# A minibinder against a DUF1845 protein, side chain by side chain

Let's begin with a leucine, one step from the end of the target sequence, where two helices of our binder meet on a single hydrophobic side chain. It belongs to a DUF1845 domain-containing protein from Legionellaceae, and the binder is a 93-residue miniprotein. Every structure and binding outcome here is a computational estimate, and none has been measured.

The target: MKAEITLNLRTREVYKLFERKISGDRLFIDVILHKMNIAIGQSRKPNPMALKMLSEMEQQLNSLTNAFASEIRRFEELLAKKKEFKGKQINFVMQFHPKIIVCNPLSIKLAELIEIYDQLIATLKLLRLAGCFETDQAYFIHMKQKQKLTNQSLSRIILG

The starting binder: SEETEKAFDETVAYFREKRPKIFREAMKGEYDSRREVVLAIKARLAERLVKILTKFADEDDDDEDDEELNVSDEQLREMLAELAFLRSLLLSQ

The predicted pose of the binder on its target:
């Protein structure tokens, strides 16, 4: 049985993951989901390498999710010190609703990672709006770093 | 089995000829079996592919240090097929 999760994203930068293609017309996200399905199917045979590959996929997802959640908490503490935002509700104008077909626990973890990544990028945008970066260059370095880390981790899942 | 060990040997010979830089990097280690040599080759190929895929995602990153990351779509497909073959071979044992 296959199910579908619709994500609620606020940033274009994260939504680009759903537009990215690998080698021709294959969507990056679809390749990741396919590899997750293969790894789960292969782990049902008692094969130590297949179990290690599955564990490494889960570790990649968990490690990045935990790192991003930690950075969100740190950056939200900085935002809380900015009184300009107290009592105000900041809403992002752009909304994106991409879909992920989920048929295993790894695909659910992938959806959670993408939502946490979007939250981190949105938090960085709020920090920039609040003047928390000394320069725009510092802001762009953070943005590029998070994008690179995410692409590296997801590429490792594909390449297993 | 003898057939499995022959498959590993043929695989090592293929990468020695076709991917000499990856092979040279893999052979810097010491290994107790033909299977471990193939695992090392797979790891190096996979890390090269991670760099290639990461470069494609970052349109503004002009990396001047490694032309081997500038691959055609056909070359990328070939490397992905090679990685898939290595995975299948290692899983068959």
């Amino acid at each position: 049985m296959k199910a579908e999760i619709t994500l609620n994203l606020r940033t274009r930068e994260v939504y680009k993951l759903f537009e990215r293609k690998i080698s021709g017309d294959r969507l990056f996200i679809d390749v990741i989901l396919h590899k997750m399905n293969i790894a789960i199917g292969q782990s049902r045979k008692p094969n130590p390498m297949a179990l290690k590959m599955l564990s490494e996929m889960e570790q990649q997802l968990n490690s990045l999710t935990n790192a991003f959640a930690s950075e969100i908490r740190r950056f939200e503490e900085l935002l809380a010190k900015k009184k300009e935002f107290k009592g105000k509700q900041i809403n992002f104008v752009m909304q994106f609703h991409p879909k992920i077909i989920v048929c295993n626990p790894l695909s659910i973890k992938l959806a959670e990672l993408i939502e946490i990544y979007d939250q981190l990028i949105a938090t960085l945008k709020l920090l920039r709006l609040a003047g928390c970066f000394e320069t725009d260059q510092a802001y762009f370095i953070h943005m590029k770093q998070k994008q690179k880390l995410t692409n590296q981790s997801l590429s490792r899942i594909i390449l297993g | 089995s003898e057939e499995t060990e022959k498959a590993f040997d043929e695989t090592v010979a293929y990468f020695r000829e076709k991917r000499p830089k990856i092979f040279r990097e893999a052979m810097k280690g010491e290994y107790d079996s033909r299977r471990e040599v193939v695992l090392a080759i797979k790891a190096r190929l996979a890390e090269r592919l991670v760099k290639i895929l990461t470069k494609f995602a970052d349109e503004d990153d002009d990396d001047e240090d490694d032309e081997e990351l500038n691959v055609s779509d056909e070359q990328l497909r070939e490397m992905l097929a090679e990685l898939a073959f290595l995975r299948s071979l290692l899983l068959s044992q």

That leucine is target Leu159. Binder helix 3 runs along the target helix leading up to it, past Lys148, Gln152, Ser155 and Arg156. Binder helix 4 stretches from the target's Ser23 loop, past Leu159, to a nonpolar patch made of Met49, Ala50 and Met53. We compare each mutant with the template, meaning the best design so far.

## Around the target's chain end

Our first mutant, A46K, ranks about level with the starting design. Binder Ala46, in helix 3, only grazes target Leu159. Lysine lies against that leucine and hydrogen bonds to the backbone of target Gly160, but binder Val50, Leu76 and Leu90 each give up some packing. The gains and losses may cancel, and the template stays as it is.

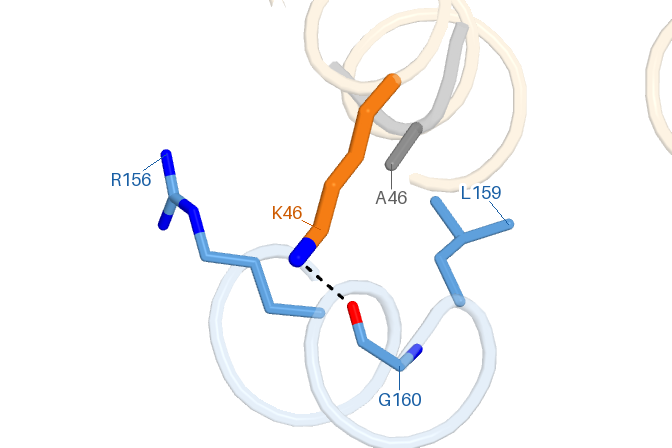
A46K, with the old side chain in gray, the new one in orange, and target Arg156, Leu159 and Gly160 in blue. Dashes in these pictures mark polar contacts in a single prediction; the text follows the consensus of the predictions, so the two can differ.

R87N, in helix 4, is predicted to strengthen binding. Binder Arg87 rests on target Met53 and hydrogen bonds to the Leu159 backbone, but it also holds a positive charge near target Lys35. The short, neutral asparagine makes only glancing contacts. Relief from charge repulsion plausibly outweighs what is lost, and Asn87 joins the template.

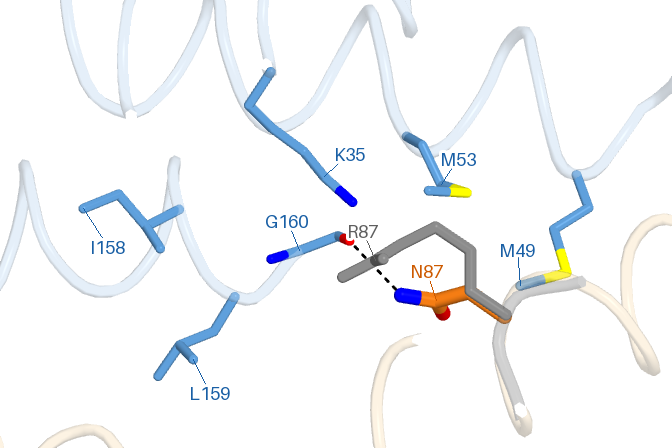
R87N among target Lys35, Met49, Met53, Leu159 and Gly160.

## Along the target's Arg20 to Gly24 loop

With R77S, the ranking hardly moves. In the template, Arg77 of helix 4 leans on target Ser23, which a serine scarcely reaches. Binder Asp73 also lets go of target Ser23 and Gly24, so these contacts appear to contribute little. We keep Arg77.

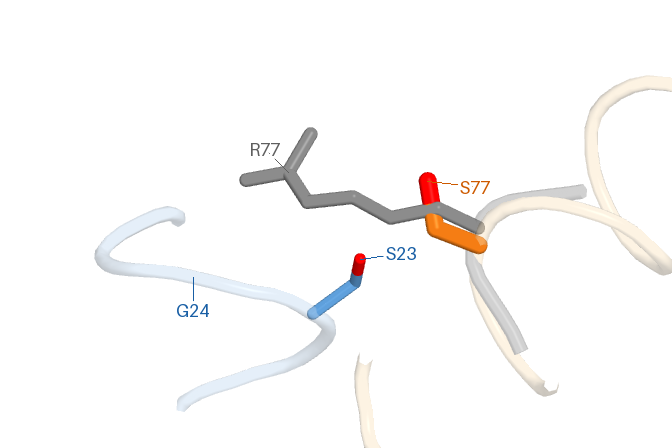
R77S beside target Ser23 and Gly24.

L53G ranks far worse. Binder Leu53, in helix 3, nestles against target Ile22, Ser155 and Leu159 while its backbone hydrogen bonds to Arg20, so it bridges the loop and the target's last helix. With glycine, the binder cannot be placed reliably, which leaves no new contacts to interpret. The likely cause is the loss of a central hydrophobic side chain, perhaps compounded by glycine's tendency to loosen helices. Leu53 stays.

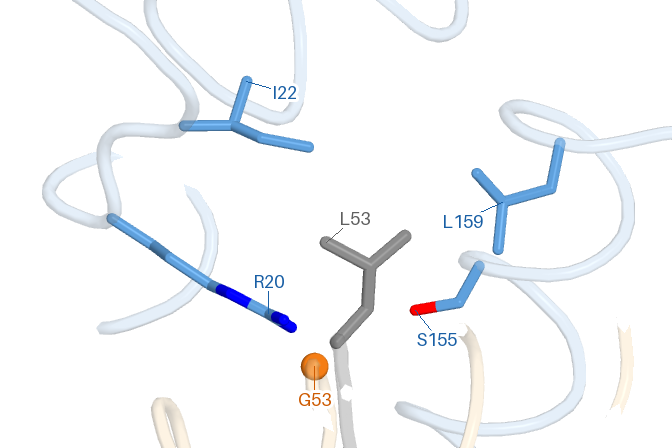
L53G with target Arg20, Ile22, Ser155 and Leu159.

One turn along helix 3, A57R gives a poorer predicted binder. Binder Ala57 fits against target Asn151 and makes a backbone hydrogen bond to Gln147. Arginine instead lies against target Arg20, bringing like charges together, and binder Asp73 loses its hold on the loop. Those Asp73 contacts also vanish in R77S at no evident cost, so repulsion or bulk is the likelier explanation. We keep alanine.

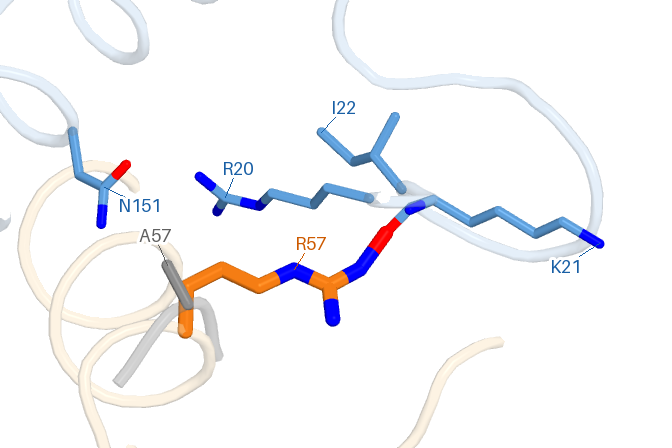
A57R near target Arg20, Lys21, Ile22 and Asn151.

## The methionine patch and neighboring Leu159

L91V, near the end of helix 4, is predicted to weaken binding. Binder Leu91 covers target Met49, Ala50 and Met53, with a backbone hydrogen bond to Asn47. Valine keeps that bond, but within the patch it reaches only Met49. It is hydrophobic, yet apparently too short for this surface, and the template retains leucine.

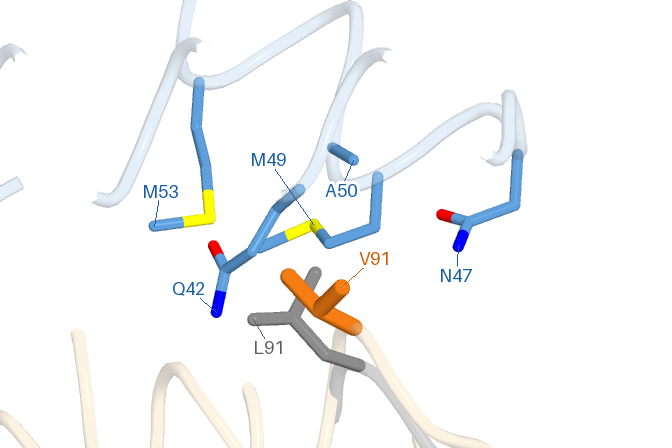
L91V facing target Asn47, Met49, Ala50 and Met53.

Now A46K comes up again, and on this template it ranks better. Where alanine only brushes target Leu159, lysine lies along Arg156 and Leu159 and hydrogen bonds to the Gly160 backbone. Binder Asn87 gains a hydrogen bond to the Leu159 backbone, although binder Val50 slips off Leu159 and Asp73 leaves the target loop.

Why should one edit have two outcomes? The templates differ only at position 87. Perhaps a lysine near the target's chain end is more welcome once the positive Arg87 is gone. Lys46 is carried forward alongside Asn87.

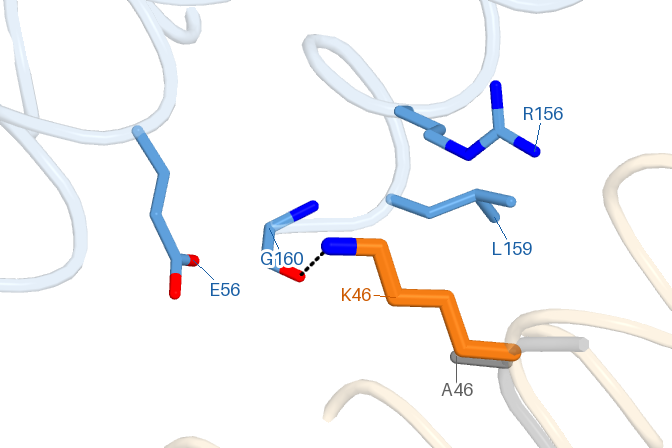
A46K with target Glu56, Arg156, Leu159 and Gly160.

L91Q is a far poorer predicted binder. Glutamine keeps contact with target Met49 but loses leucine's contacts with Ala50 and Met53, as well as the backbone bond to Asn47. Binder Lys46, Asn87 and Leu90 lose contacts too, while Val50 regains target Leu159. A polar amide is costly to take out of water, and this nonpolar patch probably offers little in return. Leu91 remains.

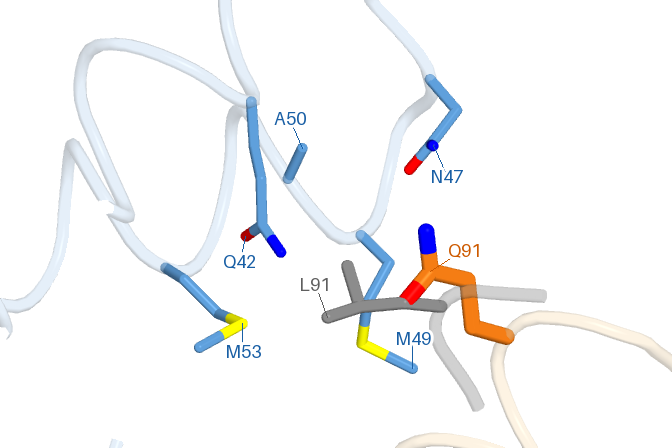
L91Q beside target Asn47, Met49, Ala50 and Met53.

The edit L83I, in helix 4, yields a better predicted binder. Binder Leu83 sits against target Leu159, whereas isoleucine only skims it, so the direct contact doesn't explain the gain. Elsewhere, binder Lys42 picks up a hydrogen bond to the backbone of target Gly160. The differently branched side chain may let the helices settle more favorably around the chain end. Ile83 enters the template.

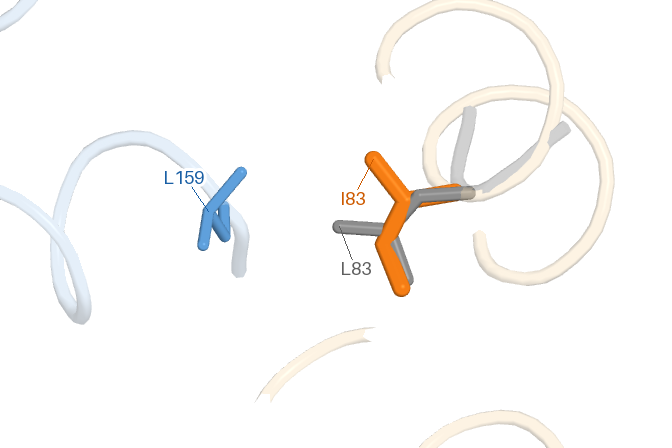
L83I next to target Leu159.

## The rim and the binder's outer surface

R35F makes no appreciable difference to the ranking. This is binder position 35, in helix 3, and both arginine and phenylalanine barely reach target Met49. An aromatic ring can pair well with methionine, but this one seems too peripheral to benefit. The edit is not kept.

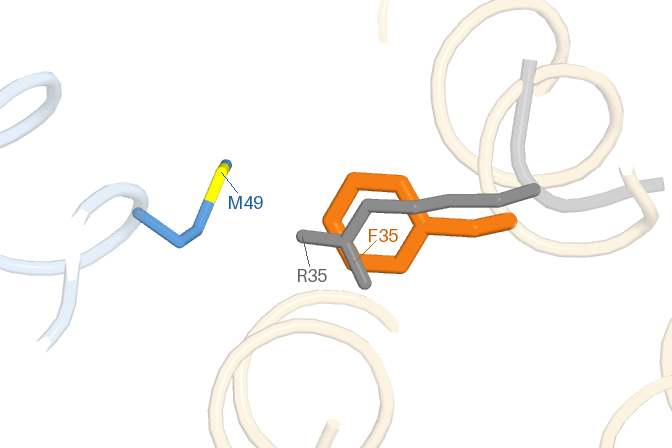
R35F near target Met49.

The charge reversal E17K also leaves predicted binding about the same. Binder position 17 lies in helix 1, where neither glutamate nor lysine makes lasting contact with the target, presumably why the sign of the charge matters so little. The template keeps Glu17.

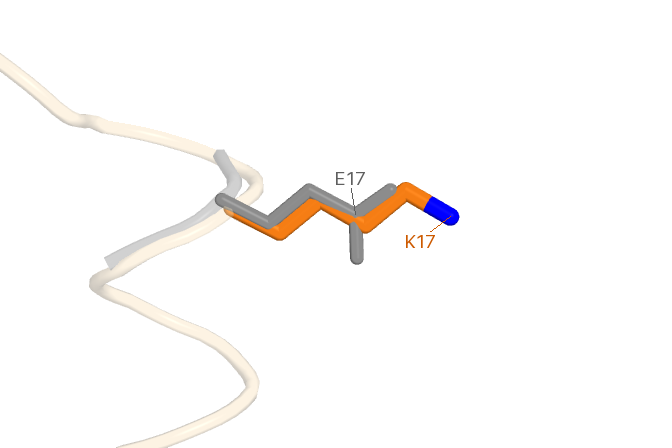
E17K, with no target residue close enough to be drawn.

## Between the target's last helix and the Arg20 loop

I83W is predicted to weaken binding greatly. Compared with the light touch of binder Ile83, tryptophan presses on target Leu159 and hydrogen bonds to its backbone. But look across at helix 3: binder Leu39 loses target Met49, Lys42 loses its bond to Gly160, and Lys46 comes away from Arg156. The large ring may make its own contacts at the expense of the neighboring helix. We stay with Ile83.

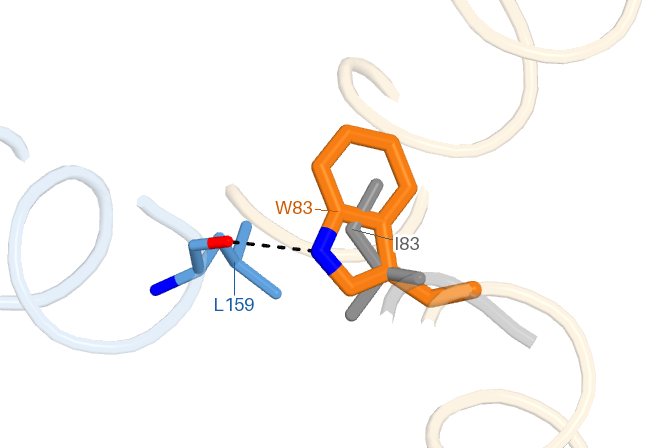
I83W alongside target Leu159.

F56A ranks on a par with the template. Binder Phe56, in helix 3, has only marginal contact with target Arg20, and the same is true of alanine. For all its size, the ring appears to do little at the interface. The template is unchanged.

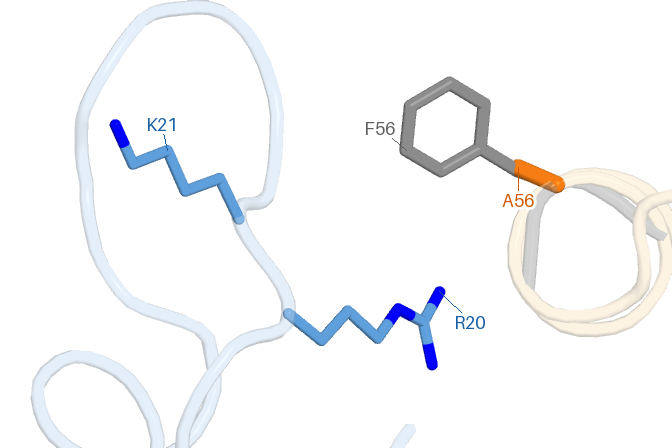
F56A near target Arg20 and Lys21.

With V50Q, the mutant ranks far worse. Binder Val50, in helix 3, is tucked against target Gln152 and Arg156. Glutamine meets Leu159 instead, and the whole binder shifts. Binder Leu53, Phe56 and Asp73 find new contacts with target Ile158, Ile22 and Asp25, respectively, while binder Leu39, Lys42 and Lys46 suffer the same losses as in I83W. A longer, polar side chain probably cannot occupy valine's place without unseating the helix. Val50 stays.

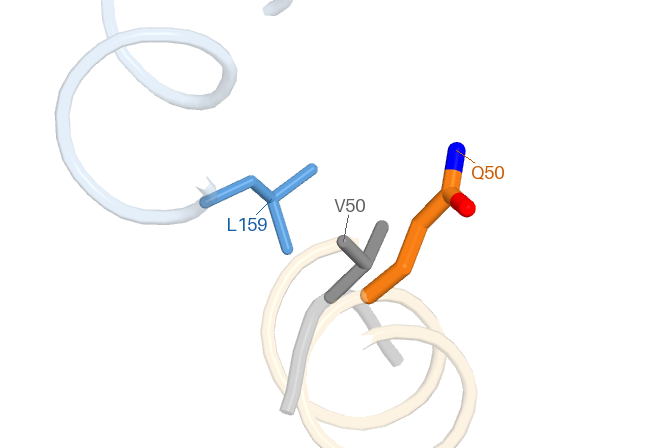
V50Q and target Leu159, with the old binder laid onto the new pose.

## The two ends of the interface

E59H, in the binder loop after helix 3, leaves the ranking essentially unchanged. Glu59 forms a salt bridge with target Lys16, whereas histidine finds no consistent partner, and binder Leu39 also parts from target Met49. Salt bridges on flexible loops often add little because water competes for both charges, which may be the case here. We keep Glu59.

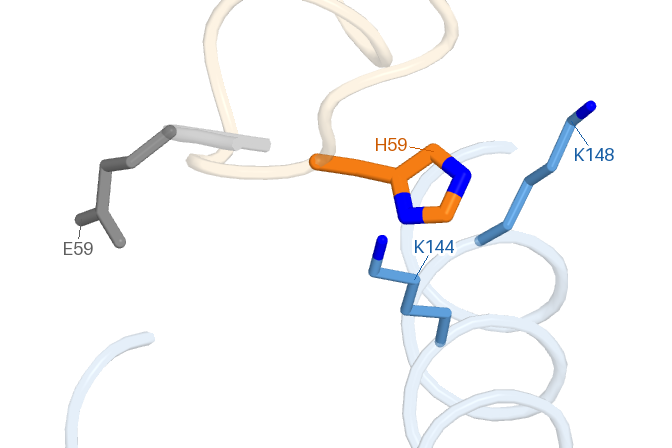
E59H with target Lys144 and Lys148, the old binder overlaid on the new pose.

Back in helix 4, L91F ranks worse. Phenylalanine preserves the backbone bond to target Asn47 and lies against Gln42, Asn47 and Ala50, but gives up leucine's contacts with Met49 and Met53. Binder Leu39 and Asn87 lose touch with those methionines as well. Taken with valine and glutamine, this suggests that the patch needs leucine's shape as well as its hydrophobicity, since every replacement loses Met53. Leu91 is retained.

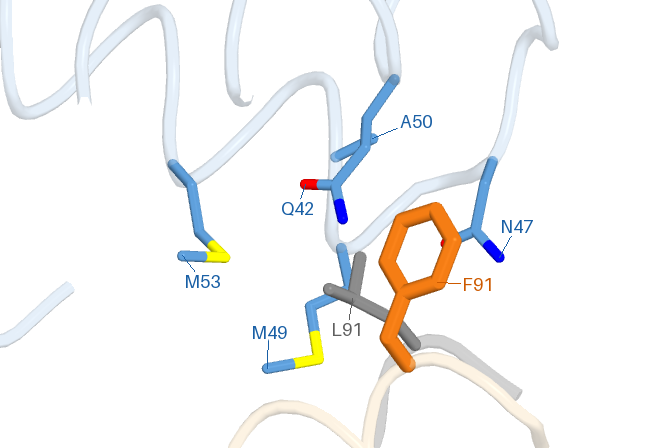
L91F among target Gln42, Asn47, Met49, Ala50 and Met53.

## The interface as a whole

The best design overall is A46K+L83I+R87N. It ranks far better than the start, and its interface is predicted with confidence.

Its sequence: SEETEKAFDETVAYFREKRPKIFREAMKGEYDSRREVVLAIKARLKERLVKILTKFADEDDDDEDDEELNVSDEQLREMLAEIAFLNSLLLSQ

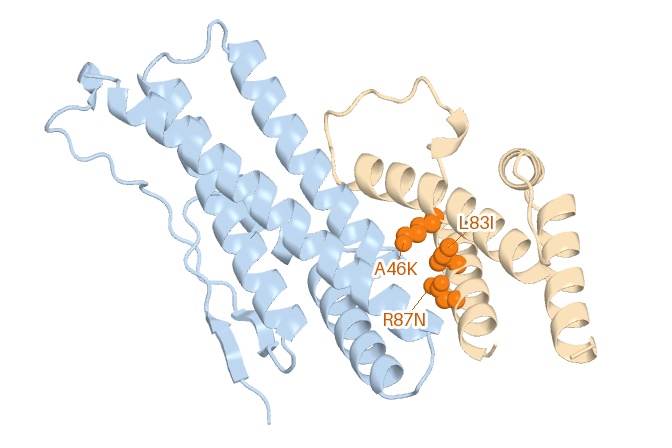
The whole final complex, with the target in pale blue, the binder in pale orange and the side chains of A46K+L83I+R87N as orange spheres.

So what does this target want from a binder? The predictions favor well-fitted aliphatic side chains: Leu53 bridging target Ile22 and Leu159, a compact Val50 against target Gln152 and Arg156, and Leu91 across the methionine patch. Around the target's chain end, they favor a neutral asparagine at binder position 87, a lysine at 46 once that asparagine is present, and isoleucine at 83. Binder positions 17, 35, 56, 59 and 77 appear tolerant, at least of the one replacement tried at each.

The predictions argue against arginine at binder positions 57 and 87, where it approaches positive target residues. They also disfavor removing the side chain at 53, placing a polar glutamine at 50 or 91, shortening 91 to valine, and putting a bulky aromatic ring at 83 or 91.